Designing a nanobody against a Halorubrum SCP domain protein

A tryptophan sits in a loop beside helices crowded with glutamates. This is the site on our target, an SCP domain-containing protein from Halorubrum sp. 48-1-W, and the binder is a 114-residue nanobody. Every structure and effect described here comes from computer predictions assessed at the interface, with nothing measured.

The target sequence, which may be one domain of the protein: MTASVGAVMNRRSALVVGATALAGCLAEADRGHQPREAEAEAHELINDARTEAGVAPVDVTDALTSAAREHSRDMLAREYYSHTTPEGDDASDRAGCSAGEILHRGEAGRMKNEGGDGVWYTYRPEELAGYVVEGWTLSSRHREILEAPRWQGVGVGVAIGDDDRFFATAVFC

The starting nanobody: QVQLVESGGGLVQVGGSLRLSCVVSGSIFSTQAIGWYRQAPGKRREMVADITHRGRTYYAGSVKGRFTISRDNAKKTSYLQMNNVKPEDTGVYYCRLGYYRDYWGQGTQVTVSS

Computed backbone of the complex, before any changes:
Amino acid sequence: MTASVGAVMNRRSALVVGATALAGCLAEADRGHQPREAEAEAHELINDARTEAGVAPVDVTDALTSAAREHSRDMLAREYYSHTTPEGDDASDRAGCSAGEILHRGEAGRMKNEGGDGVWYTYRPEELAGYVVEGWTLSSRHREILEAPRWQGVGVGVAIGDDDRFFATAVFC
Amino acid sequence: QVQLVESGGGLVQVGGSLRLSCVVSGSIFSTQAIGWYRQAPGKRREMVADITHRGRTYYAGSVKGRFTISRDNAKKTSYLQMNNVKPEDTGVYYCRLGYYRDYWGQGTQVTVSS
Repeated sequence: MTASVGAVMNRRSALVVGATALAGCLAEADRGHQPREAEAEAHELINDARTEAGVAPVDVTDALTSAAREHSRDMLAREYYSHTTPEGDDASDRAGCSAGEILHRGEAGRMKNEGGDGVWYTYRPEELAGYVVEGWTLSSRHREILEAPRWQGVGVGVAIGDDDRFFATAVFC
Repeated sequence: QVQLVESGGGLVQVGGSLRLSCVVSGSIFSTQAIGWYRQAPGKRREMVADITHRGRTYYAGSVKGRFTISRDNAKKTSYLQMNNVKPEDTGVYYCRLGYYRDYWGQGTQVTVSS
């Protein structure tokens, strides 16, 4: 199952009934995802990791949050995974500052742990945020950005599709 | 150098109680989920209980109401309180750390005798 108990395998594959089945794959009411709560939890976890590393916490700003959300939504909508949009805009262009950016993608609700046999469920915002931030801290390149002492602000943006694919962006300035 | 060390296993009579501990070193711990799995001879390792970094708990149906998972972030330790144990609770109990990457302990044997 791509999500926890009772979740569907693949919403795009559920096409057994005519054209109306295709229209149903945009149904928002059944997802139950809370991306704003996941964003707030990720901010707290980023600062927990920064404190553990001996660097100052970063404050959320509206500008960085908007930039992060727009990028996550764009990657979901246009199906790409990159710091650079198809038009060539990078994180600094979106944020209006000399930004650092880290990205994560996955499938909300059911995730195979890296290097393990376990399956972790990420339906709840704390679980999704935990998964995303831990992934960043375990990658030396992402961790270097996340823990850099020069940052003062952060924005986190999470976008989750009706097929439970998600993209997460953290932008630092 | 993440290490997980389980303790507290042993022989326990049916209906009795046992408390397992898992001490973690080399990680933040407070930002990570931790859980307990078990493996009986000839069976797959199965989830017993999980607890998130915020303290939300999950239990396998077979242990719900009898087992309690907890964590102490200051000590980087998780506990599994096993009450009213049954013969089917016999197995090697492993702790598991992480949301993204699994880290496992060496396991501690629990044997429920009648």

Residues are numbered sequentially along each chain, without an antibody numbering scheme. At the start, the binder's CDR1 lies against target L45, D48, A49 and E52. CDR2 meets target E41, R124, E126 and E127, while CDR3 reaches from the tryptophan, W120, to the helix carrying Y131 and E134. Each round makes replacements in the current lead, the best design so far, and is compared with it.

1. I28->R in CDR1 and R56->T in CDR2 are predicted to strengthen binding. Binder I28 touches target A49 and E52, and the arginine keeps only E52. Binder R56 forms a salt bridge with target E126 but sits close to the like charge of target R124, whereas threonine hydrogen bonds to E126 without that repulsion. This relief may help, though the replacements come together and the binder also shifts. Both are carried forward.

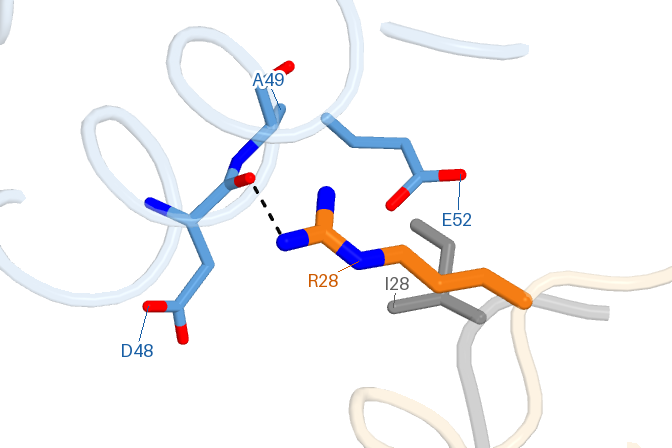
I28->R near target D48, A49 and E52, with the old side chain in gray, the new one in orange and target residues in blue. Each close-up shows one of several predicted models, with close polar atoms joined by dashes; the discussion ignores those that don't recur across predictions.

2. With R96->Q, L97->G and D102->A in CDR3, predicted affinity is lower. None of the original residues has a lasting contact with the target, and of the new ones only Q96 grazes target N113. The binder moves, and its Y58 loses contact with target R124. Local contacts explain little here, so the cost may lie in how the loop is supported. The current lead stays.

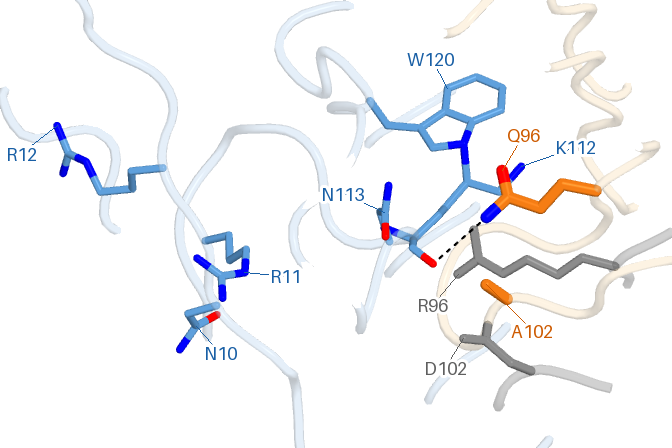
R96->Q and D102->A, with target N10, R11, R12, K112, N113 and W120.

3. D102->W alone is expected to enhance affinity. The aspartate makes no stable contact, but the tryptophan lies against target G118, V119 and W120 as the binder adjusts its position. A broad ring probably suits this loop because it buries surface that a short, charged side chain leaves unused. W102 joins the current lead.

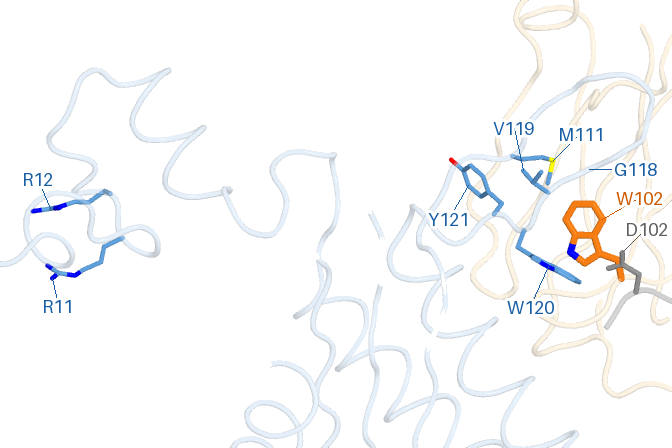
D102->W, with target R11, R12, M111, G118, V119, W120 and Y121.

4. The pair Y100->G and W102->D scores far below the current lead. Binder Y100 rests against target H104, Y131, E134 and G135, with a backbone hydrogen bond to E134, while glycine only brushes target W120. Aspartate at 102 gives up the loop contacts just gained. The binder shifts, and its R101 loses a backbone bond to E134 too. Removing both rings likely strips away much of CDR3's grip, and neither replacement is kept.

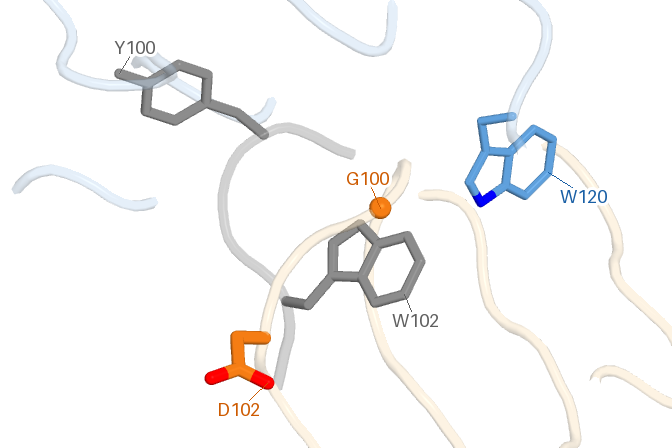
Y100->G and W102->D near target W120, with the old binder laid onto the new pose.

5. Q32->K in CDR1 and Y100->H are expected to hurt. Binder Q32 hardly reaches target E134, and lysine forms a salt bridge with it. Histidine keeps much of the tyrosine's footprint, adding a hydrogen bond to target H104 and contact with L138, while binder W102 loses target G118. The contacts do not readily explain the loss, though a smaller, more polar ring may fill the space less well. The current lead is unchanged.

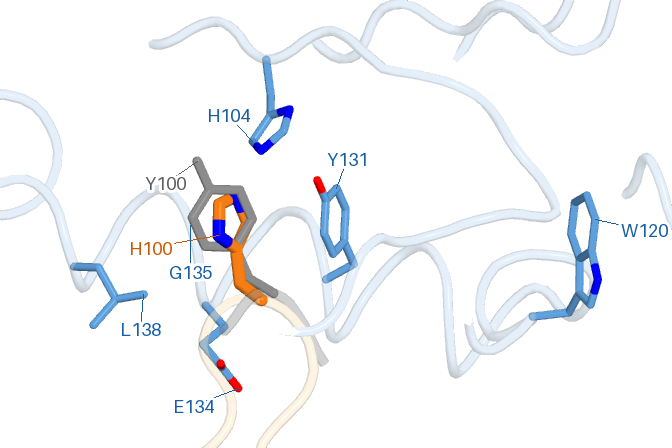
Y100->H, with target H104, W120, Y131, E134, G135 and L138.

6. Together, T52->P, H53->L and Y58->E in CDR2 are predicted to weaken binding sharply. In the current lead, binder T52 hydrogen bonds to target E126, H53 touches target L45 and E126, and Y58 skims target R124 and E127. The variant cannot be placed reliably, so its contacts are unknown. Proline removes a hydrogen bond donor and glutamate brings negative charge toward an acidic surface, either of which could matter. All three are dropped.

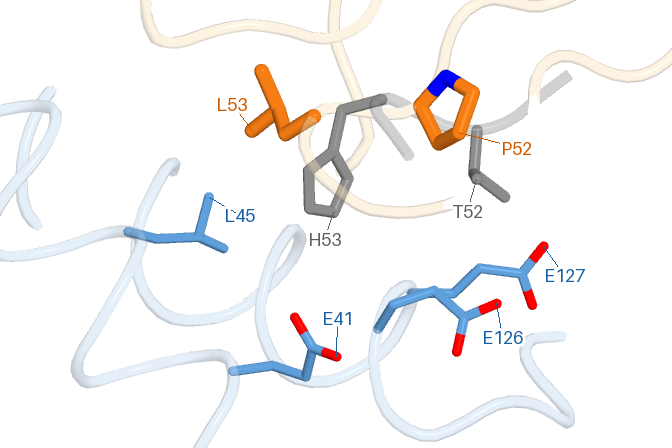
H53->L and T52->P, with target E41, L45, E126 and E127.

7. Predicted affinity is much lower with Y100->R and R101->I. Arginine at 100 retains the tyrosine's contacts with target Y131, E134 and G135, hydrogen bonds to H104, and gains a salt bridge and a backbone bond with E114. Isoleucine at 101 preserves the backbone bond to target E134 and touches L138. These contacts look favorable and do not account for the result, a reminder that an added salt bridge guarantees nothing. The current lead stands.

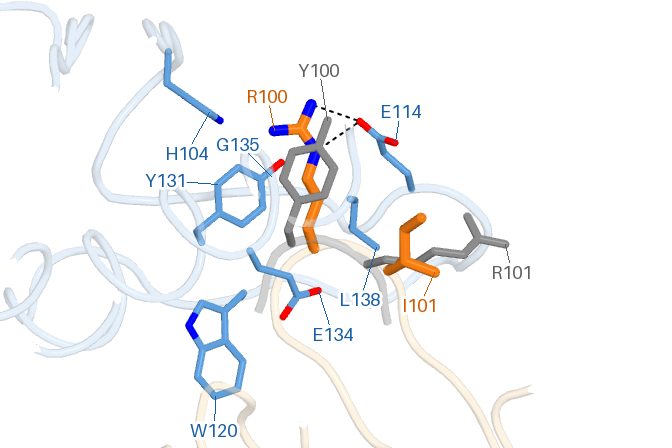
Y100->R and R101->I, with target H104, E114, W120, Y131, E134, G135 and L138.

8. The combination of R28->L, T52->N and R101->H scores above the current lead. Binder L28 gives up the salt bridges that arginine makes in the lead with target E52 and E147, and lies against D48 and E52. Binder N52 hydrogen bonds to both target E126 and E127, where threonine bonds only to E126. H101 keeps the backbone bond to target E134, adds a hydrogen bond to E114 and touches L138. As the binder resettles, its T56 trades the E126 bond for contact with target R124. Better matched hydrogen bonding is a plausible cause, but the credit cannot be divided. All three are carried forward.

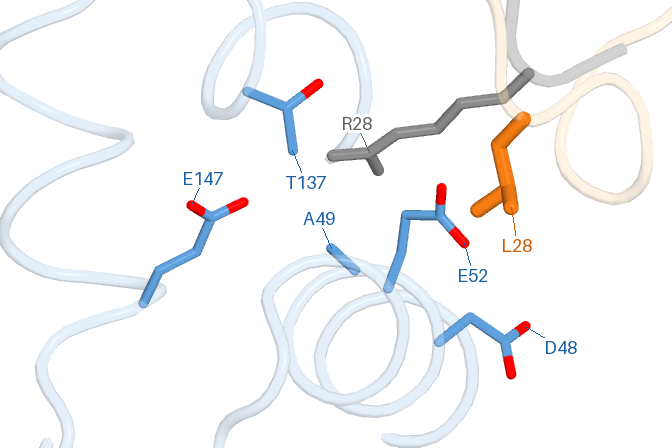
R28->L, with target D48, A49, E52, T137 and E147.

9. N52->L and G98->Y are expected to reduce affinity greatly. No dependable binding arrangement emerges. Leucine's side chain cannot reproduce the asparagine's hydrogen bonds to target E126 and E127. Binder G98 only just reaches target E134, and a tyrosine there may crowd the loop. Either could be responsible, and both are discarded.

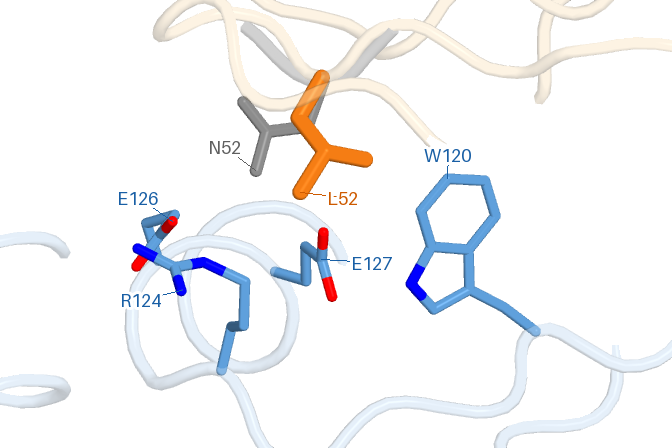
N52->L, with target W120, R124, E126 and E127 and the variant laid onto the earlier design's pose.

10. With L28->A and N52->Q, the design scores far below the current lead. Alanine loses target D48 and scarcely meets E52. Glutamine still hydrogen bonds to target E127, but no longer to E126. The binder shifts, so that its T31 leaves target L45, its A33 and D50 leave W120, and D50 ends up near the like charge of E127. The longer amide may push the binder out of register, though the trimmed side chain at 28 could contribute. Neither is kept.

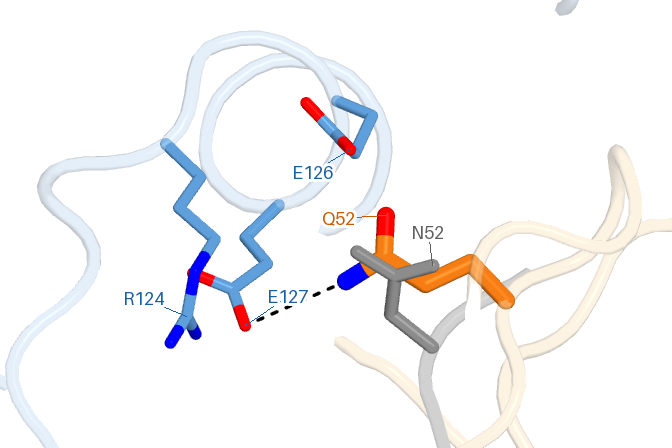
N52->Q, with target R124, E126 and E127.

11. T56->E and H101->V are predicted to weaken binding. Threonine simply touches target R124, while glutamate forms a salt bridge with it but also approaches target E126 and E127. Binder N52 loses its bond to E126. Valine keeps the contacts with target E134 and L138 but lacks histidine's hydrogen bond to E114. Repulsion and lost bonds may outweigh the new bridge, and the current lead remains.

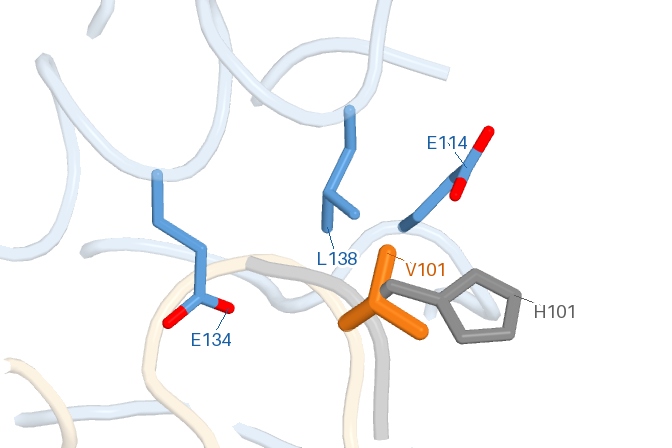
H101->V, with target E114, E134 and L138.

12. T56->A and Y100->F leave predicted affinity about the same. Alanine touches target R124 as threonine does. Phenylalanine retains the tyrosine's contacts, including backbone bonds to target E114 and E134, and also reaches target S4 and V5. Neither hydroxyl appears essential, although opposing effects could cancel. The current lead keeps T56 and Y100.

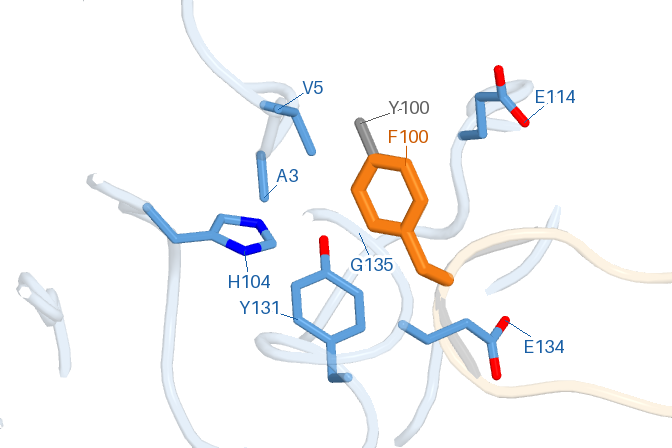
Y100->F, with target A3, V5, H104, E114, Y131, E134 and G135.

13. On its own, Y99->G is expected to hurt badly. Binder Y99 nestles among target W120, E127, G130 and Y131, and its backbone bonds to E134. With glycine, the prediction finds no trustworthy placement. The tyrosine probably acts as an anchor spanning the target's loop and helix, and it stays.

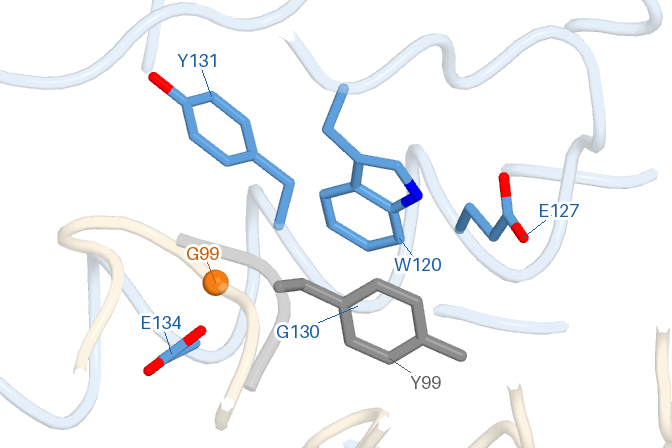
Y99->G, with target W120, E127, G130, Y131 and E134.

14. Y58->F and Y100->D score far below the current lead. The variant's position on the target is uncertain. Phenylalanine lacks the hydroxyl with which binder Y58 can hydrogen bond to target E127. Aspartate at 100 swaps a broad ring for a negative charge where the tyrosine meets target E114 and E134. That seems the harsher change, but this round cannot separate them, and both are dropped.

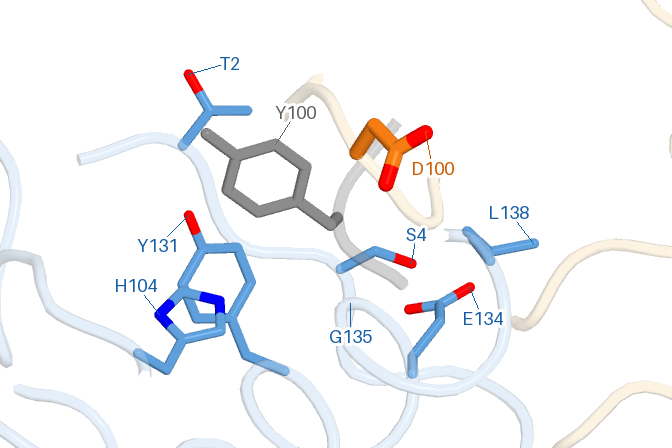
Y100->D, with target T2, S4, H104, Y131, E134, G135 and L138.

15. For T56->S, Y58->A and Y99->R, predicted affinity is much lower. No reliable complex is modelled. Serine is a modest change beside target R124, but alanine removes the side chain that bonds to target E127. Arginine, despite the acidic surroundings, may be a poor substitute for a ring against target W120 and Y131. The current lead carries on.

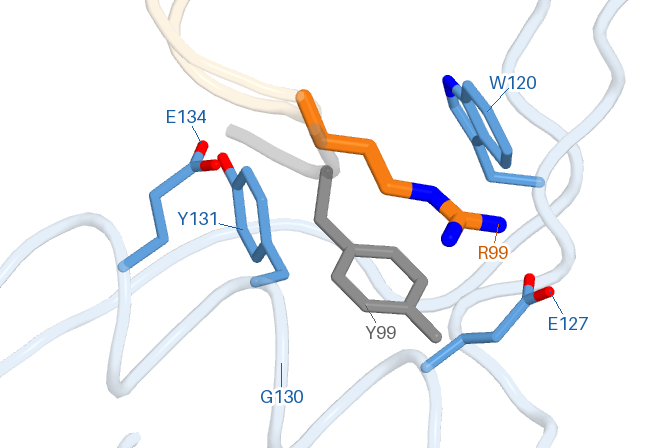
Y99->R, with target W120, E127, G130, Y131 and E134.

16. The single replacement Y99->H is predicted to weaken binding greatly. Histidine keeps target G130, Y131 and the backbone bond to E134, but loses the tyrosine's contacts with W120 and E127. The binder moves, and its Y100 and H101 both lose touch with target E114. A ring alone is apparently not enough here, and tyrosine's greater reach may matter. Y99 is retained.

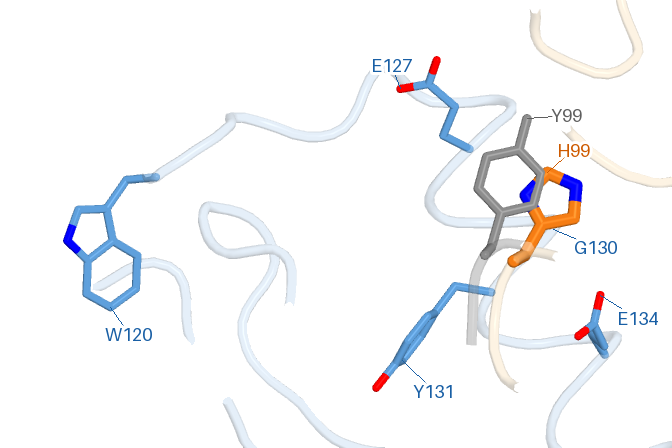
Y99->H, with target W120, E127, G130, Y131 and E134.

17. R54->D in CDR2 is expected to reduce affinity severely. Binder R54 forms a salt bridge with target E41 and leans against E126, while the aspartate variant has no well-defined placement. Reversing the charge likely turns attraction into repulsion among these glutamates. The current lead keeps its arginine.

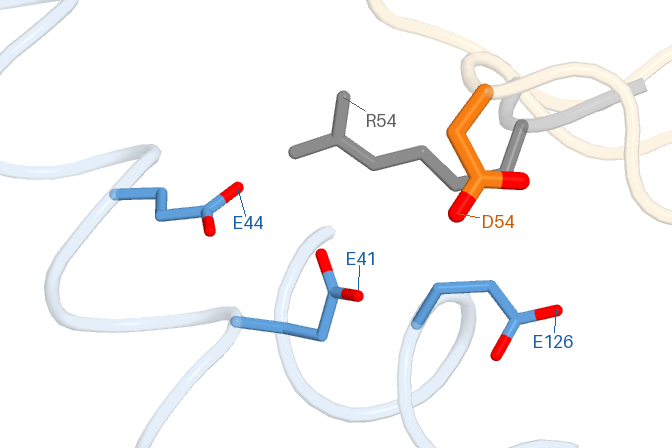
R54->D, with target E41, E44 and E126.

The best design overall comes from round 8 and carries I28->L, T52->N, R56->T, R101->H and D102->W. It scores far above the start, and its interface is predicted with confidence.

Its sequence: QVQLVESGGGLVQVGGSLRLSCVVSGSLFSTQAIGWYRQAPGKRREMVADINHRGTTYYAGSVKGRFTISRDNAKKTSYLQMNNVKPEDTGVYYCRLGYYHWYWGQGTQVTVSS

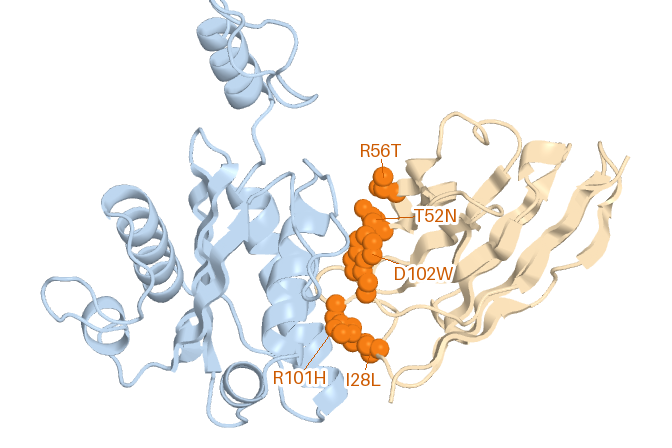
The final complex, with the target in pale blue, the binder in pale orange and side chains that differ from the start as orange spheres.

What does this target want from a binder? The predictions favor large aromatic side chains in CDR3. Single replacements support tyrosine at binder position 99, between target W120 and Y131, and tryptophan at 102, against the loop around target G118 and V119. Position 100 appears to accept tyrosine or phenylalanine, and the backbone from 99 to 101 hydrogen bonds to target E134.

Around the glutamates, the predictions favor well-placed hydrogen bond donors and selective use of charge. Binder R54, facing target E41, has the clearest support. Evidence from combined replacements points to a short polar residue such as asparagine at 52 for target E126 and E127, tyrosine at 58 for E127, and histidine at 101 for E114. It also suggests a small neutral residue at 56, where the target presents both charges, and leucine at 28 against target D48 and E52.

The predictions argue against shrinking the CDR3 rings, lengthening the side chain at 52 or making it nonpolar, and pointing acidic residues at the glutamates. They also discourage chasing salt bridges for their own sake, since several variants gain one and still score below the current lead.